# Mutating a nanobody against an Actinomycetes nucleoside deaminase

Target, a nucleoside deaminase from Actinomycetes: MTDPARTDEYFLGLASEQARIGWEEGGVPIGAALVHDGEVLAVGRNRRVQMDSAIRHGETDCIERAGRLPAAVYRKSVLYTTLSPCFMCAGTALLYEIPRIVIGENRSFEMSESLLREHVNGQVDVPAGGQVKVPGPC

Starting nanobody, numbered sequentially along its chain: EVQLVESGGGLVQAGESLRLSCAASGSLDNYYEVGWYRQPPGKQREGVAAILKGGELLYAESVKGRFAISKANAKNTVYLQMNSLRPEDTAVYYCKVFRSGVEYWGQGTQVTVSS

Predicted structure:
Amino acid sequence: MTDPARTDEYFLGLASEQARIGWEEGGVPIGAALVHDGEVLAVGRNRRVQMDSAIRHGETDCIERAGRLPAAVYRKSVLYTTLSPCFMCAGTALLYEIPRIVIGENRSFEMSESLLREHVNGQVDVPAGGQVKVPGPC
Amino acid sequence: EVQLVESGGGLVQAGESLRLSCAASGSLDNYYEVGWYRQPPGKQREGVAAILKGGELLYAESVKGRFAISKANAKNTVYLQMNSLRPEDTAVYYCKVFRSGVEYWGQGTQVTVSS
């Protein structure tokens, strides 16, 4: 990693910025980013409130906004999320065989991490228990 | 289920301060988000200030530098200090906590700022 702006910390920061945007819109502050080969394919945020949706969590919103990608792209991607995923979001990641998930916070909520780790080639990373800070006004 | 009760709202003049309190019936420590939202007249509800698990603070751009959120875990209470109030801060202010896909809301307290 030759550019500090391309670390797990950086990409979690993009997810956190989406969380802040969604929260300013009146929703819950949960965000996500999908990254392939160090490049951001999409960002997303929880839009349950904004769109009156049962299923627009940060991760699923992010994957929807990434669109219908080739399977090989998903298989080489990393999903970043500000909060540990529920079963729905974990199942979506497993369906597309996303090999690595990076979670900002899992102390207030944890449901699916053991399931994700038991999947062949699944990797779940929770960076240090401290916050991942985004450069900027927060 | 947690119950939330807001207090401290009222009518004030522009430039004055108010402090809102939200008393919870249980611990606030386990929530991903603890914070304040507001609904201005005729507008959609918007985030005002929040404390996220791990200590990160969020503020709407319109209130940065004027409002401060804090939490007293021993008292199960979250506060919103609102300084330099403006007529556009007029709204019903709601306390909210969020955990595990579930939101809990107070009934709201009216803040009216006259010019």

All structures and binding effects described here are computational predictions, with no experimental measurements behind them.

## Round 1: G101->Y

G101, in the binder's CDR3, only grazes target R48. With tyrosine in its place, predicted affinity is higher, and this variant becomes the working design.

The new ring lies against target I30, H57 and F109, and the tyrosine forms a hydrogen bond with H57. It probably fills a partly hydrophobic recess that glycine, having no side chain, leaves empty.

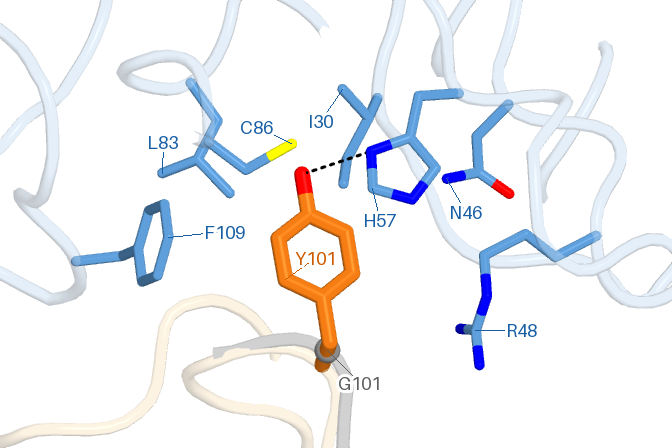
G101->Y is shown with the old residue in gray, the new side chain in orange and target residues, including I30, H57 and F109, in blue. Only one of the repeated predictions is pictured each time, with dashes for its possible hydrogen bonds; the discussion ignores those that don't recur across predictions.

## Round 2: L58->W

In CDR2, L58 rests on target R20, W23 and P29. Changing it to tryptophan gives higher predicted affinity, so W58 joins the working design.

Tryptophan keeps those partners and also reaches target A19. Nearby, the backbones of binder G47 and Y59 gain hydrogen bonds to target W23 and R20, respectively, although binder L52 loses contact with target P29. The broad indole likely covers this target helix more fully than leucine can.

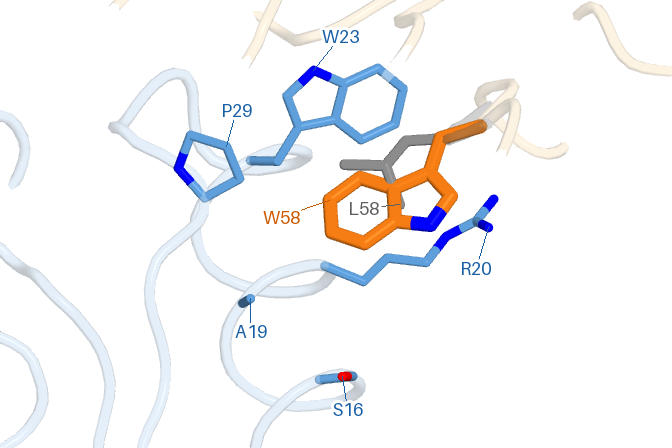
L58->W is shown with target S16, A19, R20, W23 and P29.

## Round 3: R99->I

CDR3 residue R99, in marginal contact with target S108, becomes isoleucine. Predicted affinity is essentially unchanged, and the working design keeps arginine.

I99 finds no lasting partner on the target, and a few contacts shift elsewhere. Since a charged side chain can give way to a hydrophobic one, this position seems to contribute little.

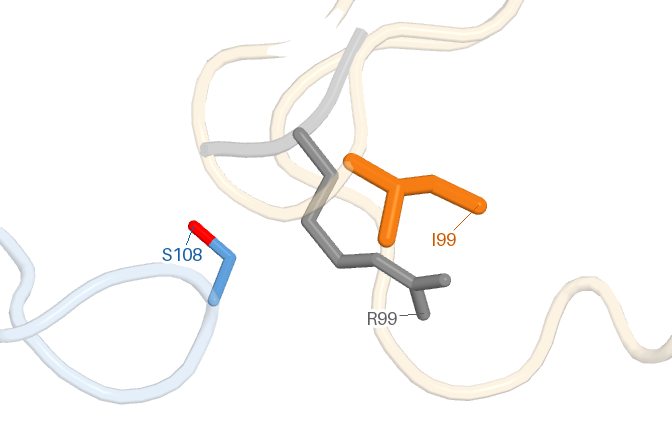
R99->I appears beside target S108.

## Round 4: Y59->R and F98->Y

Y59 in CDR2 hydrogen-bonds through its backbone to target R20, while F98 in CDR3 sits against target V28 and I30. With arginine at 59 and tyrosine at 98, predicted affinity is lower. Neither mutation is kept.

Both positions retain their contacts, but binder Y101 trades target I30 and L83 for C86. The added hydroxyl may disturb the hydrophobic packing, or R59 may be unfavorable near the target's positive R20. The two effects cannot be separated here.

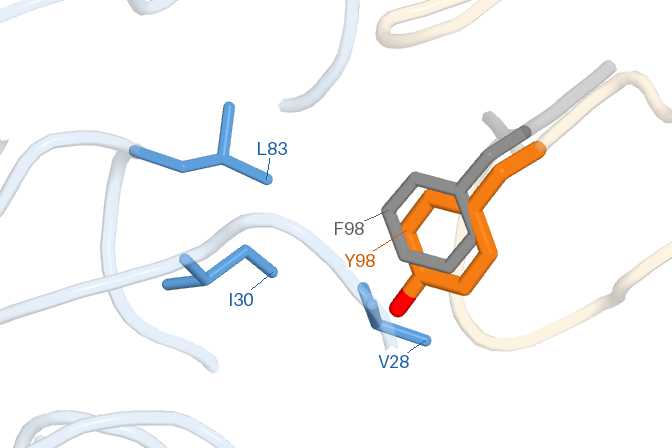
F98->Y is drawn with target V28, I30 and L83.

## Round 5: W58->Q

Glutamine replaces the CDR2 tryptophan that spans target A19, R20, W23 and P29. Predicted affinity is lower, so W58 stays.

Q58 reaches only R20 and W23 of those four, and the backbone hydrogen bond from binder Y59 disappears. A smaller, polar side chain probably buries less of this surface, and new hydrogen bonds elsewhere do not appear to compensate.

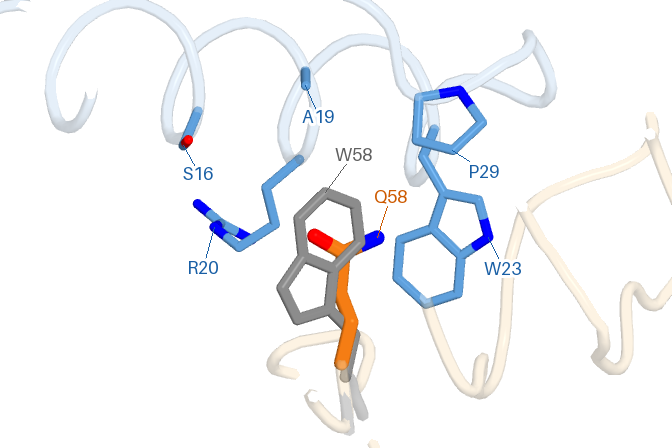
W58->Q is shown among target A19, R20, W23 and P29.

## Round 6: N30->G and W58->L

N30 in CDR1, hydrogen-bonded to the backbone of target R107, becomes glycine. W58, covering target A19, R20, W23 and P29, returns to leucine. The pair has lower predicted affinity and is set aside.

G30 merely brushes target S108. L58 gives up target A19, and both backbone hydrogen bonds gained in round 2 vanish. This reversal suggests that losing tryptophan is the main cost, though this round alone cannot show it.

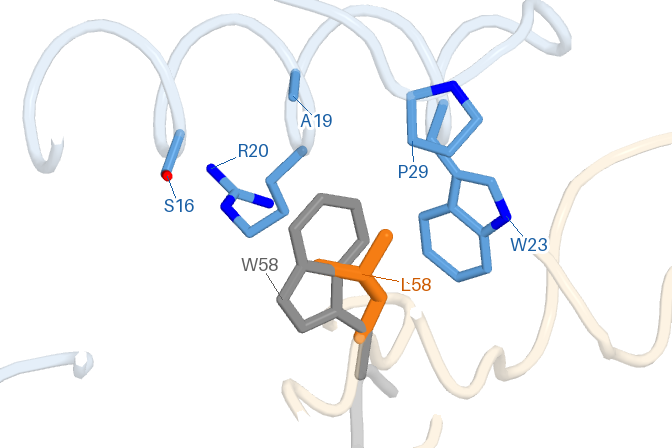
W58->L appears with target A19, R20, W23 and P29.

## Round 7: G54->Y and W58->E

Two CDR2 residues change: G54, which skims target Q131, becomes tyrosine, and W58, on target A19, R20, W23 and P29, becomes glutamate. Predicted affinity is far lower, and both mutations are dropped.

The binder cannot be placed reliably on the target, so no contacts are available to explain the result. Burying a charge in place of the indole could be costly, and tyrosine might also strain a loop shaped around glycine.

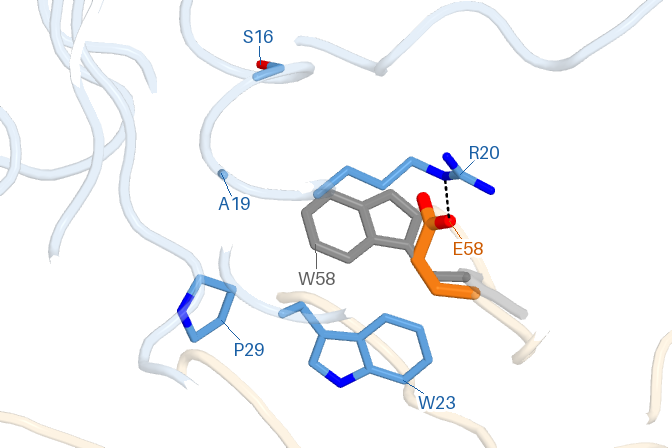
W58->E is drawn with target A19, R20, W23 and P29.

## Round 8: A50->I

The methyl group of A50, in CDR2, meets target W23. Isoleucine here leaves predicted affinity lower, and alanine is retained.

I50 touches both target W23 and P29, but binder E33 loses its hydrogen bond to W23, and binder K64 comes close to the similarly charged target R20. The branched side chain probably crowds a snug site, so an extra contact need not mean a better fit.

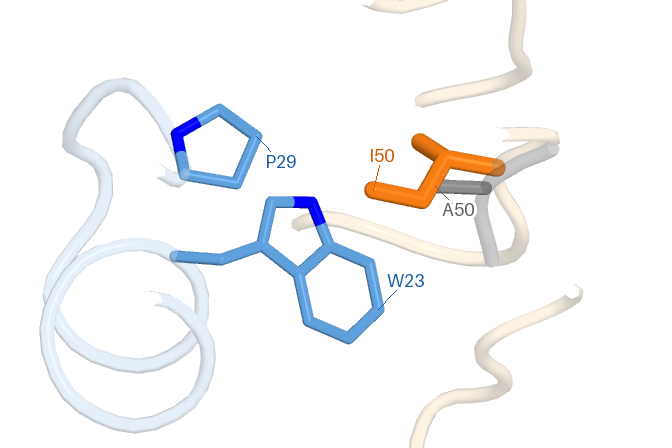
A50->I is shown beside target W23 and P29.

## Round 9: K53->S and S100->G

K53 in CDR2 lies against target E105, and S100 in CDR3 against target F109. Shortening them to serine and glycine makes predicted affinity higher. Both enter the working design.

S53 still contacts target E105, while G100 only grazes target S108 and F109. These contacts do not explain the gain. Smaller residues may let the loops settle more comfortably, but neither mutation can be credited alone.

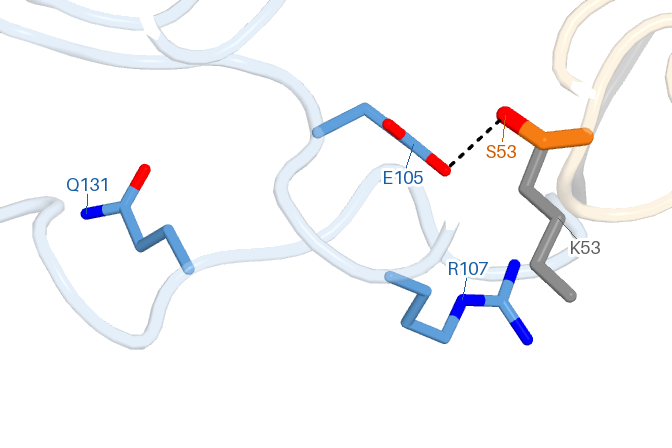
K53->S appears with target E105, R107 and Q131.

## Round 10: D29->Y

D29 in CDR1 has no persistent contact with the target. When it becomes tyrosine, predicted affinity stays about the same, and the mutation is not adopted.

Y29 also lacks a steady partner, presumably because this position lies too far from the target for a ring to help.

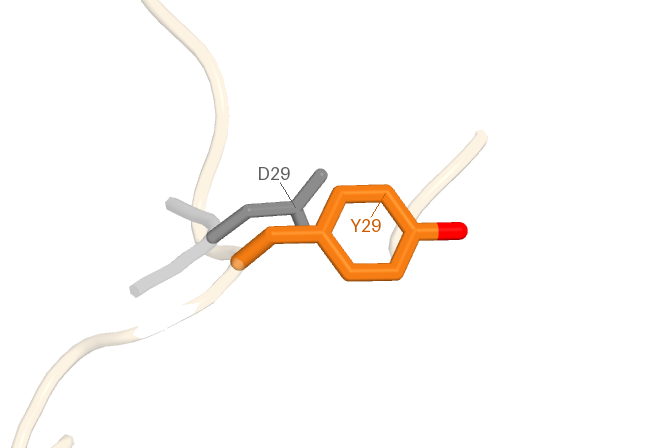
D29->Y is shown with no target residue near enough to draw.

## Round 11: G100->N

Asparagine replaces G100, the CDR3 residue lightly touching target S108 and F109. There is little change in predicted affinity, so glycine remains.

N100 settles against target F109. The site seems to have room for a modest polar side chain without rewarding it.

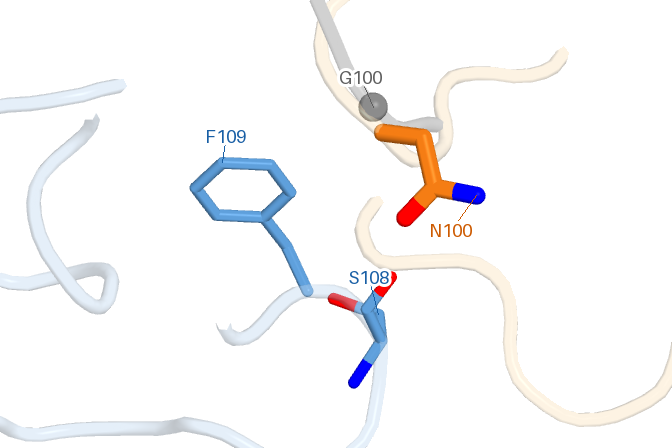
G100->N is drawn beside target S108 and F109.

## Round 12: N30->G

In the current working design, CDR1 residue N30 makes only glancing contact with target R107 and S108. Mutating it alone to glycine leaves predicted affinity about level, and N30 is kept.

G30 has just a faint contact with target S108. The asparagine appears dispensable, which supports the inference that W58->L causes the loss in round 6.

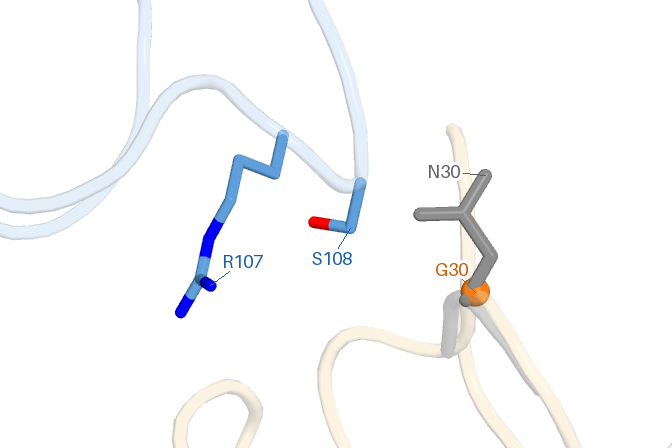
N30->G appears near target R107 and S108.

## Round 13: G100->V

G100, at the edge of target S108 and F109, now becomes valine. Predicted affinity is lower, and the working design keeps glycine.

V100 contacts target F109, as asparagine does in round 11, so that contact cannot explain the difference. Valine branches next to the backbone and may restrict a CDR3 conformation that glycine and asparagine both allow.

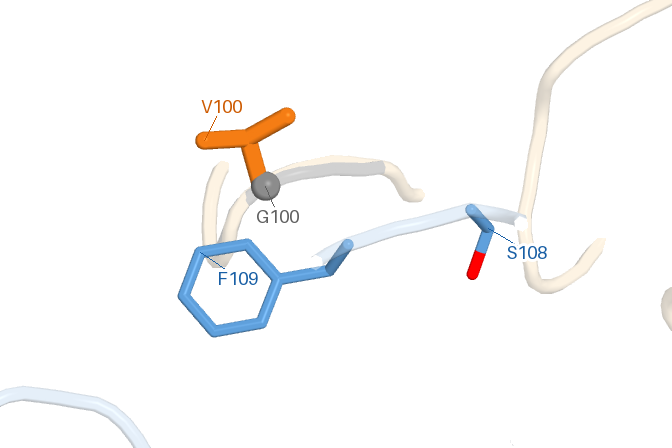
G100->V is shown with target S108 and F109.

## Round 14: F98->R

The ring of F98 in CDR3 rests on target V28 and I30. Substituting arginine results in lower predicted affinity, so F98 stays.

R98 contacts target P29 instead, and the binder shifts on the target. It gains contacts with target E24, while binder Y32 loses its hold on target P29 and I30. A charged group probably suits this hydrophobic patch poorly, with consequences that reach CDR1.

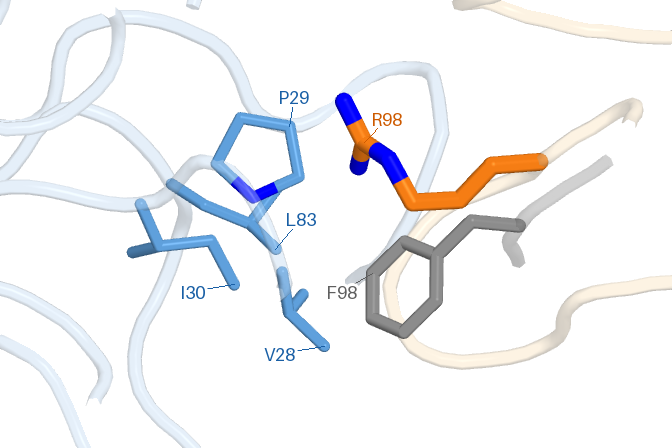
F98->R is drawn among target V28, P29, I30 and L83.

## Round 15: D29->Y and R99->I

This round combines tyrosine at CDR1 residue D29, which has no steady partner, with isoleucine at CDR3 residue R99, which skims target S108. Predicted affinity hardly moves, and neither is carried forward.

Y29 remains unengaged and I99 only brushes S108. Binder G100 gains a backbone hydrogen bond with target S108, and binder Y101 bonds to target N46 and H57. Such bonds may bring little net benefit because they replace bonds to water.

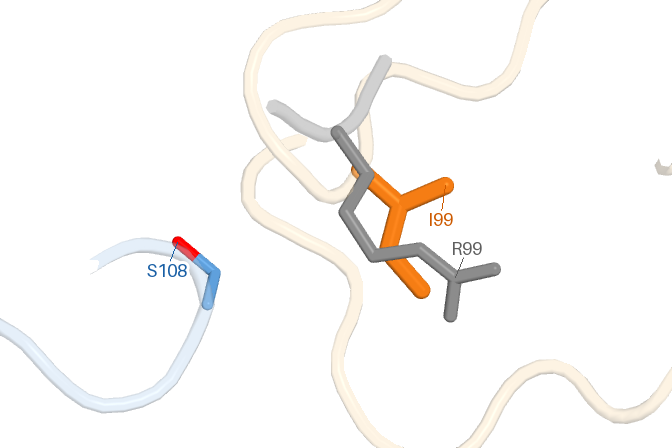
R99->I is shown next to target S108.

## Round 16: F98->M

Methionine takes the place of F98, the CDR3 partner of target V28 and I30. Predicted affinity is similar, and phenylalanine is retained.

M98 keeps both partners and adds target P29. Binder Y101 gains a hydrogen bond to the backbone of target S84, while binder E103 leaves target V28. Set beside the arginine result, this suggests that hydrophobic bulk matters more here than aromaticity.

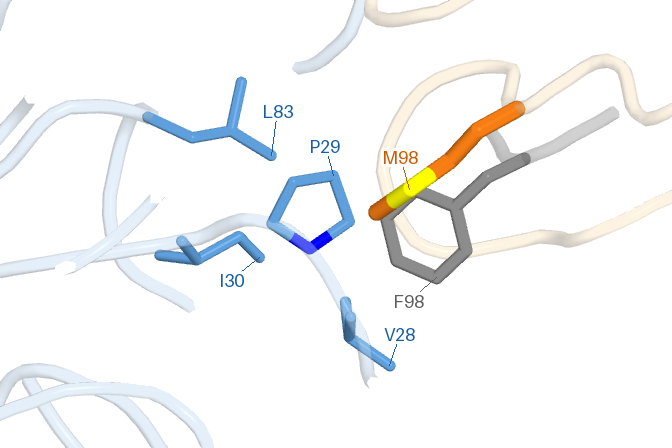
F98->M appears with target V28, P29, I30 and L83.

## Round 17: D29->Y and G100->N

D29 in CDR1, without a stable target contact, becomes tyrosine, and G100 in CDR3, grazing target S108 and F109, becomes asparagine. Predicted affinity is roughly unchanged, and the working design stands.

Neither new residue engages the target more than the old one, although binder Y101 gains a hydrogen bond to target H57. Two mutations that are neutral separately appear neutral together too.

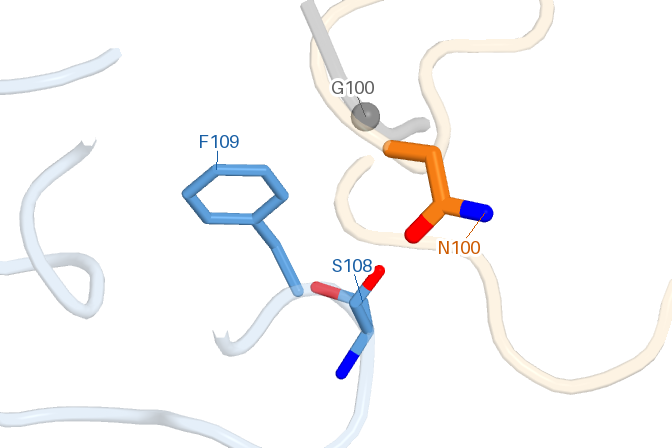
G100->N is shown alongside target S108 and F109.

## The resulting design: K53->S, L58->W, S100->G and G101->Y

The best design overall is the one reached in round 9. Its predicted affinity is far higher than that of the starting nanobody, and its interface is modelled with confidence.

Final sequence: EVQLVESGGGLVQAGESLRLSCAASGSLDNYYEVGWYRQPPGKQREGVAAILSGGELWYAESVKGRFAISKANAKNTVYLQMNSLRPEDTAVYYCKVFRGYVEYWGQGTQVTVSS

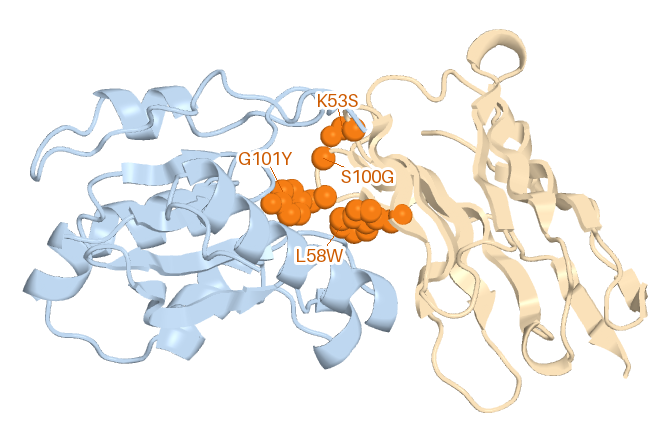
The whole final complex has the target in pale blue and the binder in pale orange, with side chains that differ from the start as orange spheres.

## What this target wants from a binder

The predictions favor large aromatic side chains at two binder positions: W58 across target A19, R20, W23 and P29, and Y101 against target I30, H57 and F109. They also favor a hydrophobic residue at 98, either phenylalanine or methionine, over target V28 and I30.

Binder Y32, E33 and Y37 add packing and hydrogen bonds along the target stretch from W23 to I30, and binder E56 forms a salt bridge with target K133. These positions are never mutated, so their preferences remain untested.

Elsewhere in the binder, the predictions favor small residues: alanine at 50, and serine at 53 together with glycine at 100, where asparagine is also tolerated. The mutations tried at 29, 30 and 99 make little difference on their own. The changes to avoid, by these predictions, are a smaller or polar side chain at 58, arginine at 98, and beta-branched residues at 50 or 100.